# Fitting an antibody Fv to a charged helical surface on an Actinoplanes HTH protein

This site asks a binder to handle charged and nonpolar groups side by side. The target, an HTH crp-type domain-containing protein from Actinoplanes, presents helices in which lysine, arginine and glutamate lie among tyrosine, isoleucine and glycine, next to strands and loops with exposed backbone. Covering such a surface displaces water from polar groups, which then need new partners.

Target sequence: MTDPHRQIVFAGGSPWAAFSQNEMYKLAGESSTGPLHIRVLFAAMGKMNAFGHAELRVGELARILGTVTDTGEVMACRRDSVSAAIKEAKSRGLIAPESKARCLVLRHHIFQKSTKDRWRCSVHDLD

Starting Fv: VH: QVQLVQSGAEVKKPGSSVKVSCKASGGTFSNKLIHWVRQAPGQGLEWIGRINFNSGATNYNQKFKGRATITADKSTSTAYMELSSLRSEDTAVYYCARATYQPFQILEYWGQGTLVTVSS VL: QIQLTQSPSSLSASVGDRVTITCSASSSVDFLYWYQQKPGKAPKAWIYYDDQLESGVPSRFSGSGSGTDYTLTISSLQPEDFATYYCQQDNKGVYTFGGGTKVEIK

Here is the predicted structure of the unmutated complex.
């Protein structure tokens, strides 16, 4: 049975390291981090809950993947580019096949978060 | 690490101009924008405008158009804000500030502030 | 340009109290930022993109809201939380700050 502070355990007792979710979220928004599908992974890491679900607001992912003009205006990433980035991230195994722009899903055997939270998300409980 | 160092305090007469400098060092990402924000004694924050270091492109708060001029010298990594036709209500601490990450334009790094006093 | 109205303009509360500060926009904004400022110091970035805490911000702070109505909440007020809090929005590159909320510790 889970205790109040569930321990992170990977198969075979494999070693692990921790990263700040706040910093992962910031890296997702930075264009120099890497290609869009890598930035999708960072957005998921930055927002995931204990079930590996990273719920995002309408338009949030497009803005995270966007650009800033010379005059400082934030331009959201085009919808077809966001969709392509999610598809690429799925095809590379970075995020789970059920991932959507409103909720990116990370595989639990690769990514874990220790918490008592048991609520998944508002997107994927719809069978 | 990002540092923003501003020029020293100034005392000015009404009708004159002031030019405040902000030397930027550090930074690891593509954000090239330097903002100017002021705060009158006992008052809130007021955005003046910003400049892109690389292109020189500017954007101003409408309130300050015609009086504020923001420039940059890319070779010295220094931004400048000049405010003309000074009045007593322009007495304030003037800050330069920079965001770190796109698209999140929160002003994460701030200069120490420059007190500009306008008095007769 | 979008007007931000913060409420209350000031408040006094005891250590351990739950404190809620509101920021209302004259029209819908996509993202809202919060700053903490202590007397004699430059503002500090505190909460970005509505609810994301900056590095080193204690977990007792949270942000919420969407559209026109946003809140900053301190779940259990501490003496070091004495400060003025400002909201700020970005509308097509034009920034606007709220008038600030001064939090005093009793």

Binder residues are marked HC for the heavy chain or LC for the light chain, and unmarked residues belong to the target. Numbering is sequential along each chain and follows no antibody scheme. All structures and binding outcomes here are computed predictions, not measurements.

## The Arg63 and Ile64 patch

In step 1, LC F31Q with LC K92N weakens predicted binding to the target. In CDR-L1, LC Gln31 lies against Arg63 as the phenylalanine did, while LC position 92 only grazes Glu73 with either residue. A flat ring may suit arginine better than a flexible amide does, though the two edits are not separated. The starting Fv remains the working design.

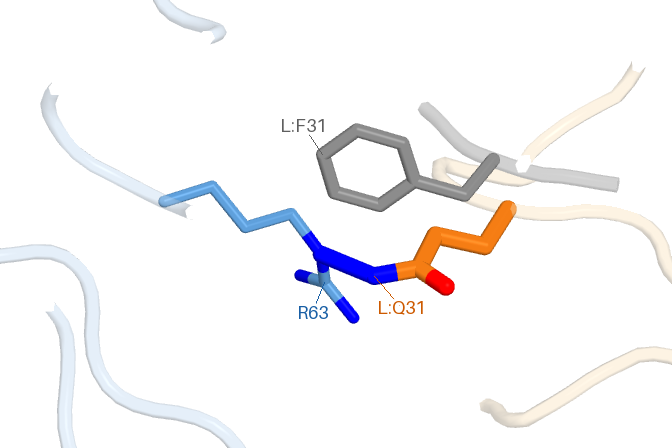
LC F31Q beside Arg63, with the old side chain gray, the new one orange and the target blue. Only one of the repeated predictions is pictured each time, with dashes for its possible hydrogen bonds; the text follows the consensus of the predictions, so the two can differ.

Once step 2 introduces HC P103L, HC F104T and LC D30N, the Fv is predicted to become a tighter binder. In CDR-H3, HC Leu103 keeps the proline's contacts with Gly29, Ile64 and Val74, leaves Arg63, and reaches Gly66 and Val68. The smaller HC Thr104 retains Lys26 but gives up Tyr25 and Ile64. LC Asn30 hydrogen-bonds through its backbone to Arg63, which the aspartate hardly reached. The gains apparently outweigh the lost ring contacts, and all three edits carry forward.

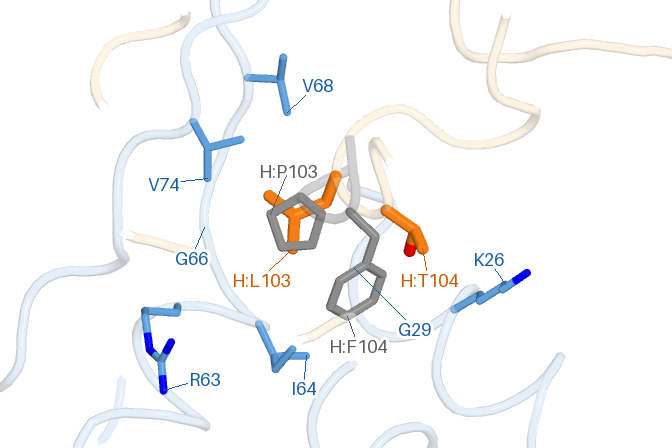
HC P103L and HC F104T among Lys26, Gly29, Ile64, Gly66, Val68 and Val74.

Step 3 looks at HC F53L, HC L103V and HC T104F, and the predicted call is essentially no change in binding. HC Val103 trades Gly66 and Val68 for packing and a backbone hydrogen bond with Arg63, while HC Phe104 regains Tyr25. Neither residue at HC position 53 holds a lasting contact. Gains and losses may cancel, and the edits are not kept.

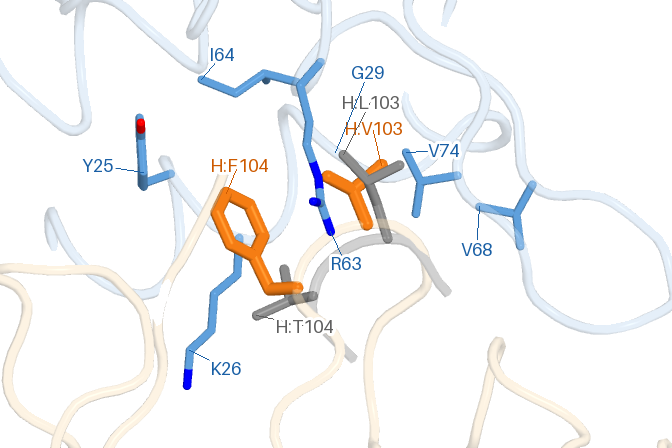
HC L103V and HC T104F with Tyr25, Lys26, Gly29, Arg63 and Ile64.

Against the target, the step 4 form with HC L103V, LC F31W and LC D50F is predicted to perform better than the working design. HC Val103 narrows its contacts to Gly29 and Ile64, and LC Trp31 covers Arg63 and Ile64 with a broader ring than before. In CDR-L2, LC Phe50 still rests on Arg57 but forfeits the aspartate's salt bridges to Arg57 and Arg63. Aromatic faces can stack on arginine, which may compensate, although no single edit can be credited. All three enter the working design.

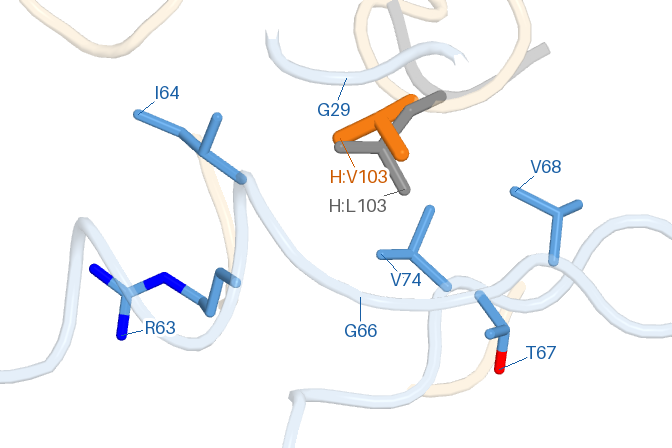
HC L103V near Gly29, Ile64, Gly66, Val68 and Val74.

## The helix around Lys26 and Glu30

Binding-wise, the step 5 variant with HC A57L, HC Y101R and LC Y48W is predicted to be impaired. HC Arg101 turns the tyrosine's hydrogen bond to Glu23 into a salt bridge, and HC Leu57 extends from Asp70 to Thr71. However, LC Trp48 exchanges the framework tyrosine's bond to Asn22 for contact with Tyr25, and HC Asn52 and HC Ser55 each lose a hydrogen bond to Asp70. These polar losses may outweigh the new charge pair, and the edits are dropped.

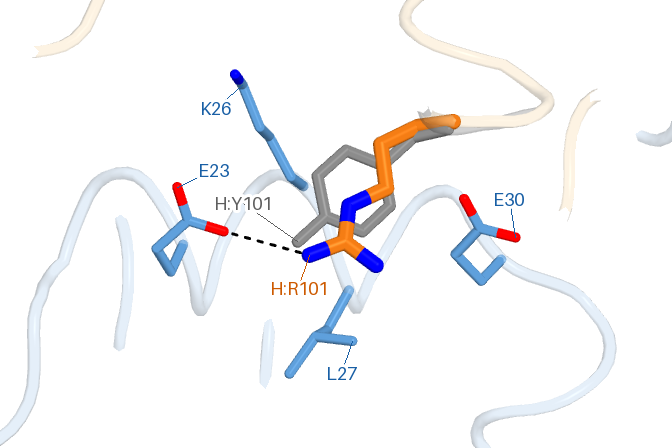
HC Y101R beside Glu23, Lys26, Leu27 and Glu30.

In step 6, the combination of HC R50Y, HC Y101K and LC Y49D appears strongly detrimental to modelled binding. HC Lys101 loses Glu23 and Glu30 and touches only Lys26, a like charge. LC Asp49 gains a hydrogen bond to Tyr25 and a salt bridge to Arg63 but leaves Ile64. HC Tyr50 preserves the arginine's backbone bond to Thr71 and adds one to Gly72. The lysine is a plausible cause, though not an isolated one, and nothing carries forward.

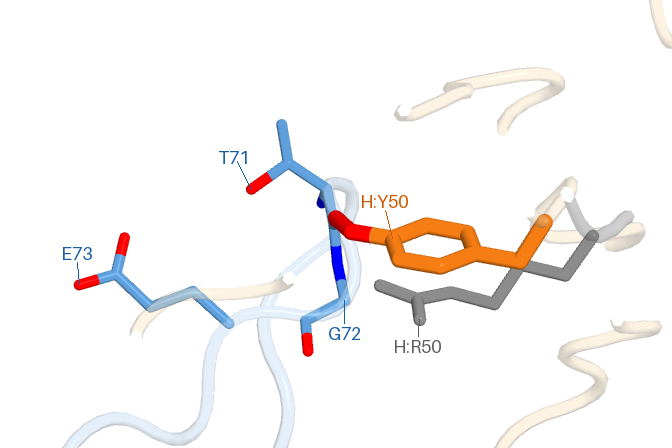
HC R50Y next to Thr71, Gly72 and Glu73.

Together, HC Y101E, LC F50W and LC L53I in step 7 greatly weaken predicted binding. HC Glu101 loses the tyrosine's contacts and places a negative charge near Glu30, whose hydrogen bonds to HC Ser30 and HC Gln102 disappear. LC Trp50 touches Glu60 as well as Arg57, and LC Ile53 preserves the backbone bond to Asn22. Repulsion between the glutamates is a likely contributor. The working design stands.

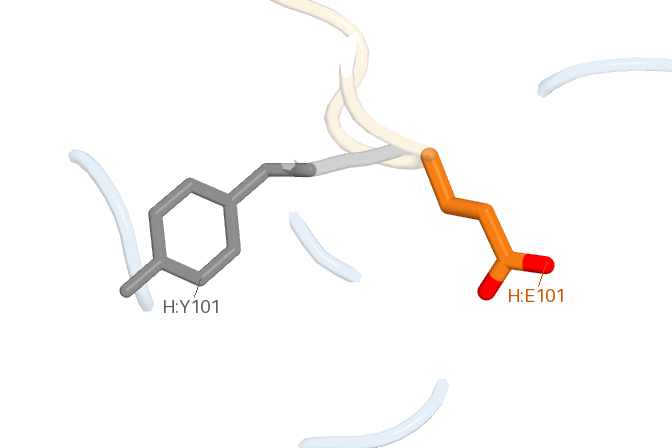
HC Y101E, with the old binder laid onto the new pose and no target residue near enough to draw.

With HC N59H, HC Q102T and LC F50W introduced in step 8, the Fv is expected to become a weaker binder. HC Gln102 hydrogen-bonds to Glu30 and to both the backbone and side chain of Ser31, whereas the shorter threonine merely leans on Glu30. HC Tyr101 also loses Glu23 and Lys26, suggesting a shifted loop. LC Trp50 again reaches Glu60, and HC position 59 still only brushes Thr71. The edits are set aside.

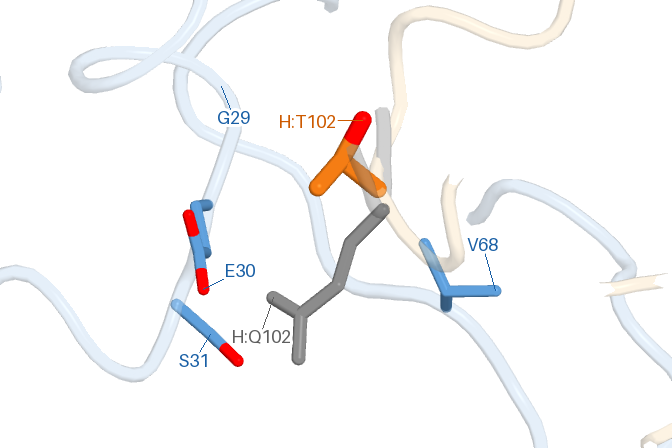
HC Q102T with Gly29, Glu30, Ser31 and Val68.

For HC Q102Y, LC Y48E and LC Q52F in step 9, the predicted call is sharply reduced binding. HC Tyr102 sits against Val68 and abandons Glu30 and Ser31. LC Glu48 forms a salt bridge with Lys26 but loses Asn22, while LC Phe52 adds Asn22 to its Tyr25 contact. The new interactions seem a poor exchange for the lost hydrogen bonds, which include bonds to Asp70 and Arg63 elsewhere. None of the edits is retained.

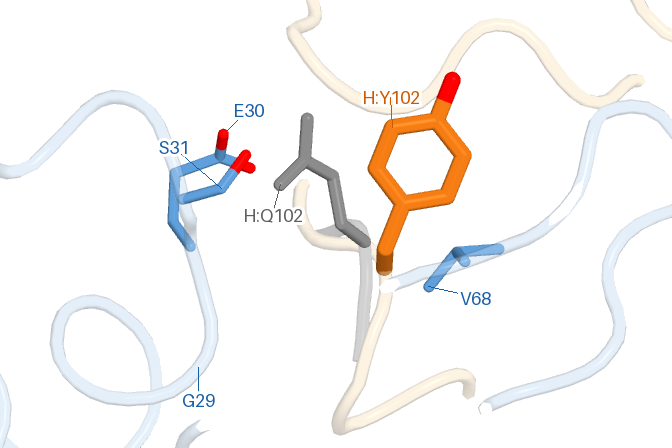
HC Q102Y with Gly29, Glu30, Ser31 and Val68.

The step 10 form, carrying HC Y101S and HC V103T, is computed to perform worse against the target than the working design. HC Ser101 still meets Lys26 and Glu30 but no longer bonds to Glu23. HC Thr103 adds hydrogen bonds with Gly29, Arg63 and Ile64. These may do little more than repay the cost of burying a hydroxyl, or the missing tyrosine may dominate. Both edits are discarded.

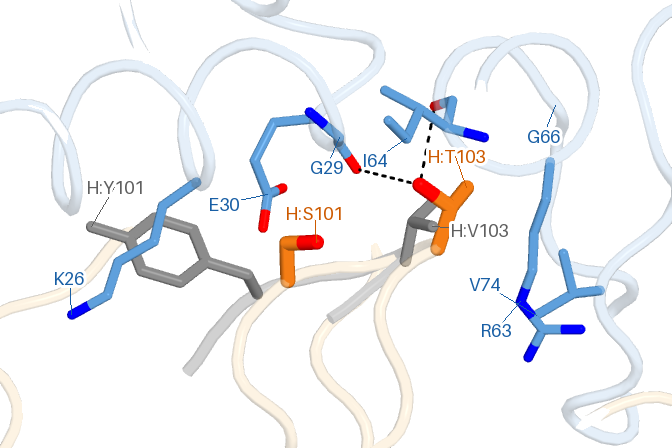
HC V103T and HC Y101S among Lys26, Gly29, Glu30, Arg63 and Ile64.

In predicted binding, the step 11 variant with HC Y101K and LC Y48K is severely impaired. Both tyrosines lay against Lys26, and neither lysine does. HC Lys101 moves to Val68, LC Lys48 finds no stable partner, and hydrogen bonds from HC Ser30 and HC Gln102 to Glu30 are lost. Two added positive charges probably sit badly beside Lys26. The working design keeps its tyrosines.

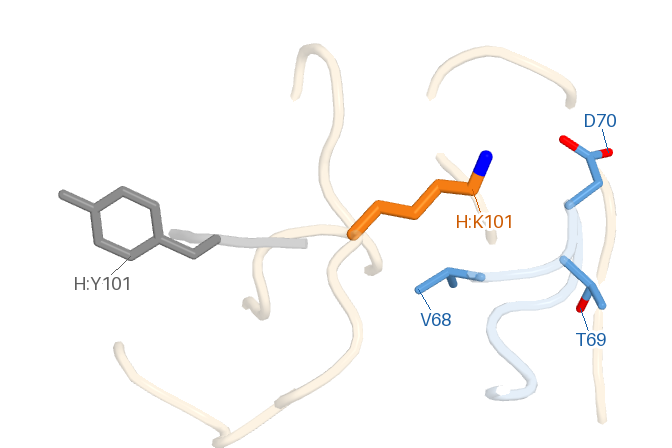
HC Y101K near Val68, Thr69 and Asp70, with the old binder laid onto the new pose.

## The Arg57 edge and the patch beside Tyr25

In step 12, HC N59D with LC F50L appears detrimental to predicted binding. LC Leu50 contacts Arg57 as the phenylalanine did, and HC position 59 stays at the fringe of Thr71, so the direct contacts explain little. Leucine cannot offer arginine an aromatic face, and nearby LC Asn30 loses its bond to Arg63 while LC Trp31 leaves Ile64. Any of these could matter, and neither edit is kept.

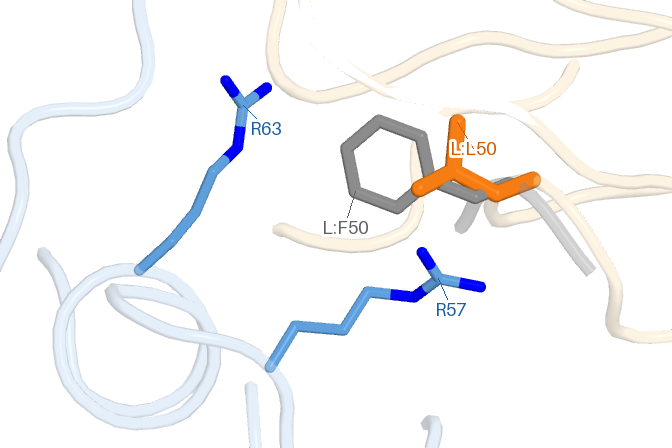
LC F50L beside Arg57 and Arg63.

Pairing HC Y101E with LC F50W in step 13 greatly weakens computed binding. As in step 7, HC Glu101 sits close to Glu30, neighbouring hydrogen bonds to that residue break, and LC Trp50 spans Arg57 and Glu60. The large loss therefore does not require LC L53I. Because LC F50W accompanies a milder loss in step 8, the glutamate is the likelier main cause. The pair is dropped.

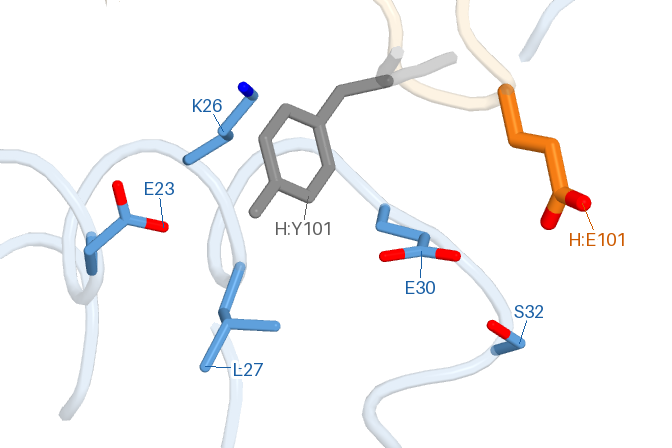
HC Y101E with Glu23, Lys26, Leu27, Glu30 and Ser32.

Once step 14 brings in HC L33A, HC V103I and LC F50D, the Fv is predicted to be neither a clearly tighter nor a clearly weaker binder. HC Ile103 extends beyond Gly29 and Ile64 to Gly66, Thr67, Val68 and Val74, and LC Asp50 restores the salt bridge to Arg57. Meanwhile HC Ala33 falls short of Gly72, and HC Asn52 loses its bonds to Asp70. These changes may offset one another, and the working design stays.

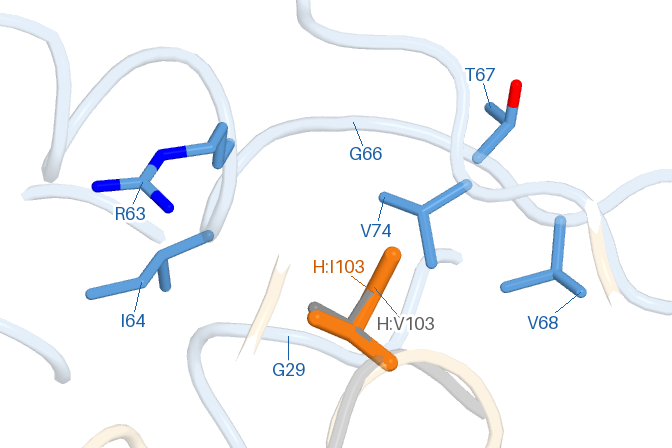
HC V103I among Gly29, Ile64, Gly66, Thr67, Val68 and Val74.

Step 15 looks at HC T104F with LC Y49N, and the predicted call is enhanced binding. HC Phe104 covers Tyr25, Lys26 and Ile64, where threonine met only Lys26. LC Asn49 replaces the tyrosine's packing against Tyr25 and Ile64 with hydrogen bonds to Tyr25 and Glu60. Step 3 restored the same phenylalanine alongside other edits without net gain, so the smaller LC residue may help by making room, or through its own bonds. Both edits carry forward.

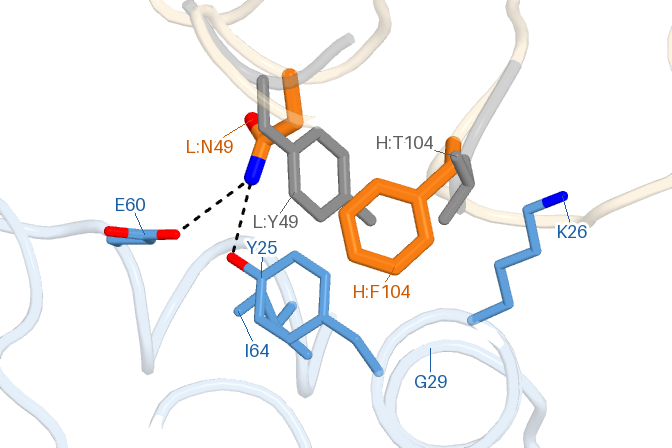
HC T104F and LC Y49N with Tyr25, Lys26, Gly29, Glu60 and Ile64.

## The interface as a whole

The step 15 design is the best overall, with a confidently modelled interface and far better predicted binding than the start. Its net edits are HC P103V, LC D30N, LC F31W, LC Y49N and LC D50F.

Final Fv: VH: QVQLVQSGAEVKKPGSSVKVSCKASGGTFSNKLIHWVRQAPGQGLEWIGRINFNSGATNYNQKFKGRATITADKSTSTAYMELSSLRSEDTAVYYCARATYQVFQILEYWGQGTLVTVSS VL: QIQLTQSPSSLSASVGDRVTITCSASSSVNWLYWYQQKPGKAPKAWIYNFDQLESGVPSRFSGSGSGTDYTLTISSLQPEDFATYYCQQDNKGVYTFGGGTKVEIK

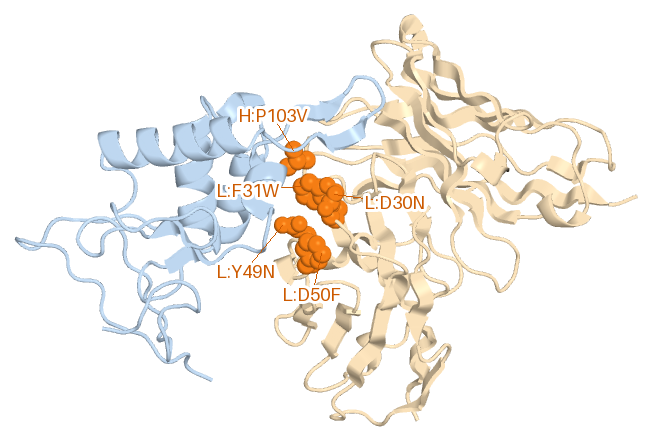
The final complex, with the target pale blue, the binder pale orange and side chains that differ from the start as orange spheres.

Because every step combines edits, preferences at single positions are inferences. The predictions favor a nonpolar centre in CDR-H3, with valine or a similar aliphatic residue at HC 103 over Gly29 and Ile64. Beside it they favor HC Phe104 across Tyr25 and Lys26, paired with the small, polar LC Asn49. Aromatic LC Trp31 and LC Phe50 suit Arg63 and Arg57 respectively, although aspartate remains plausible at LC 50.

Around that centre, the predictions favor keeping HC Tyr101 and LC Tyr48 against Lys26, and HC Gln102 bonded to Glu30 and Ser31, since every variant replacing one of them fares worse. They also favor preserving the hydrogen bonds from HC Ser30 to Glu30, from HC Asn52 and HC Ser55 to Asp70, and from the LC Asn30 backbone to Arg63. Above all, they argue against charged replacements for the two tyrosines at Lys26, even where a salt bridge can form.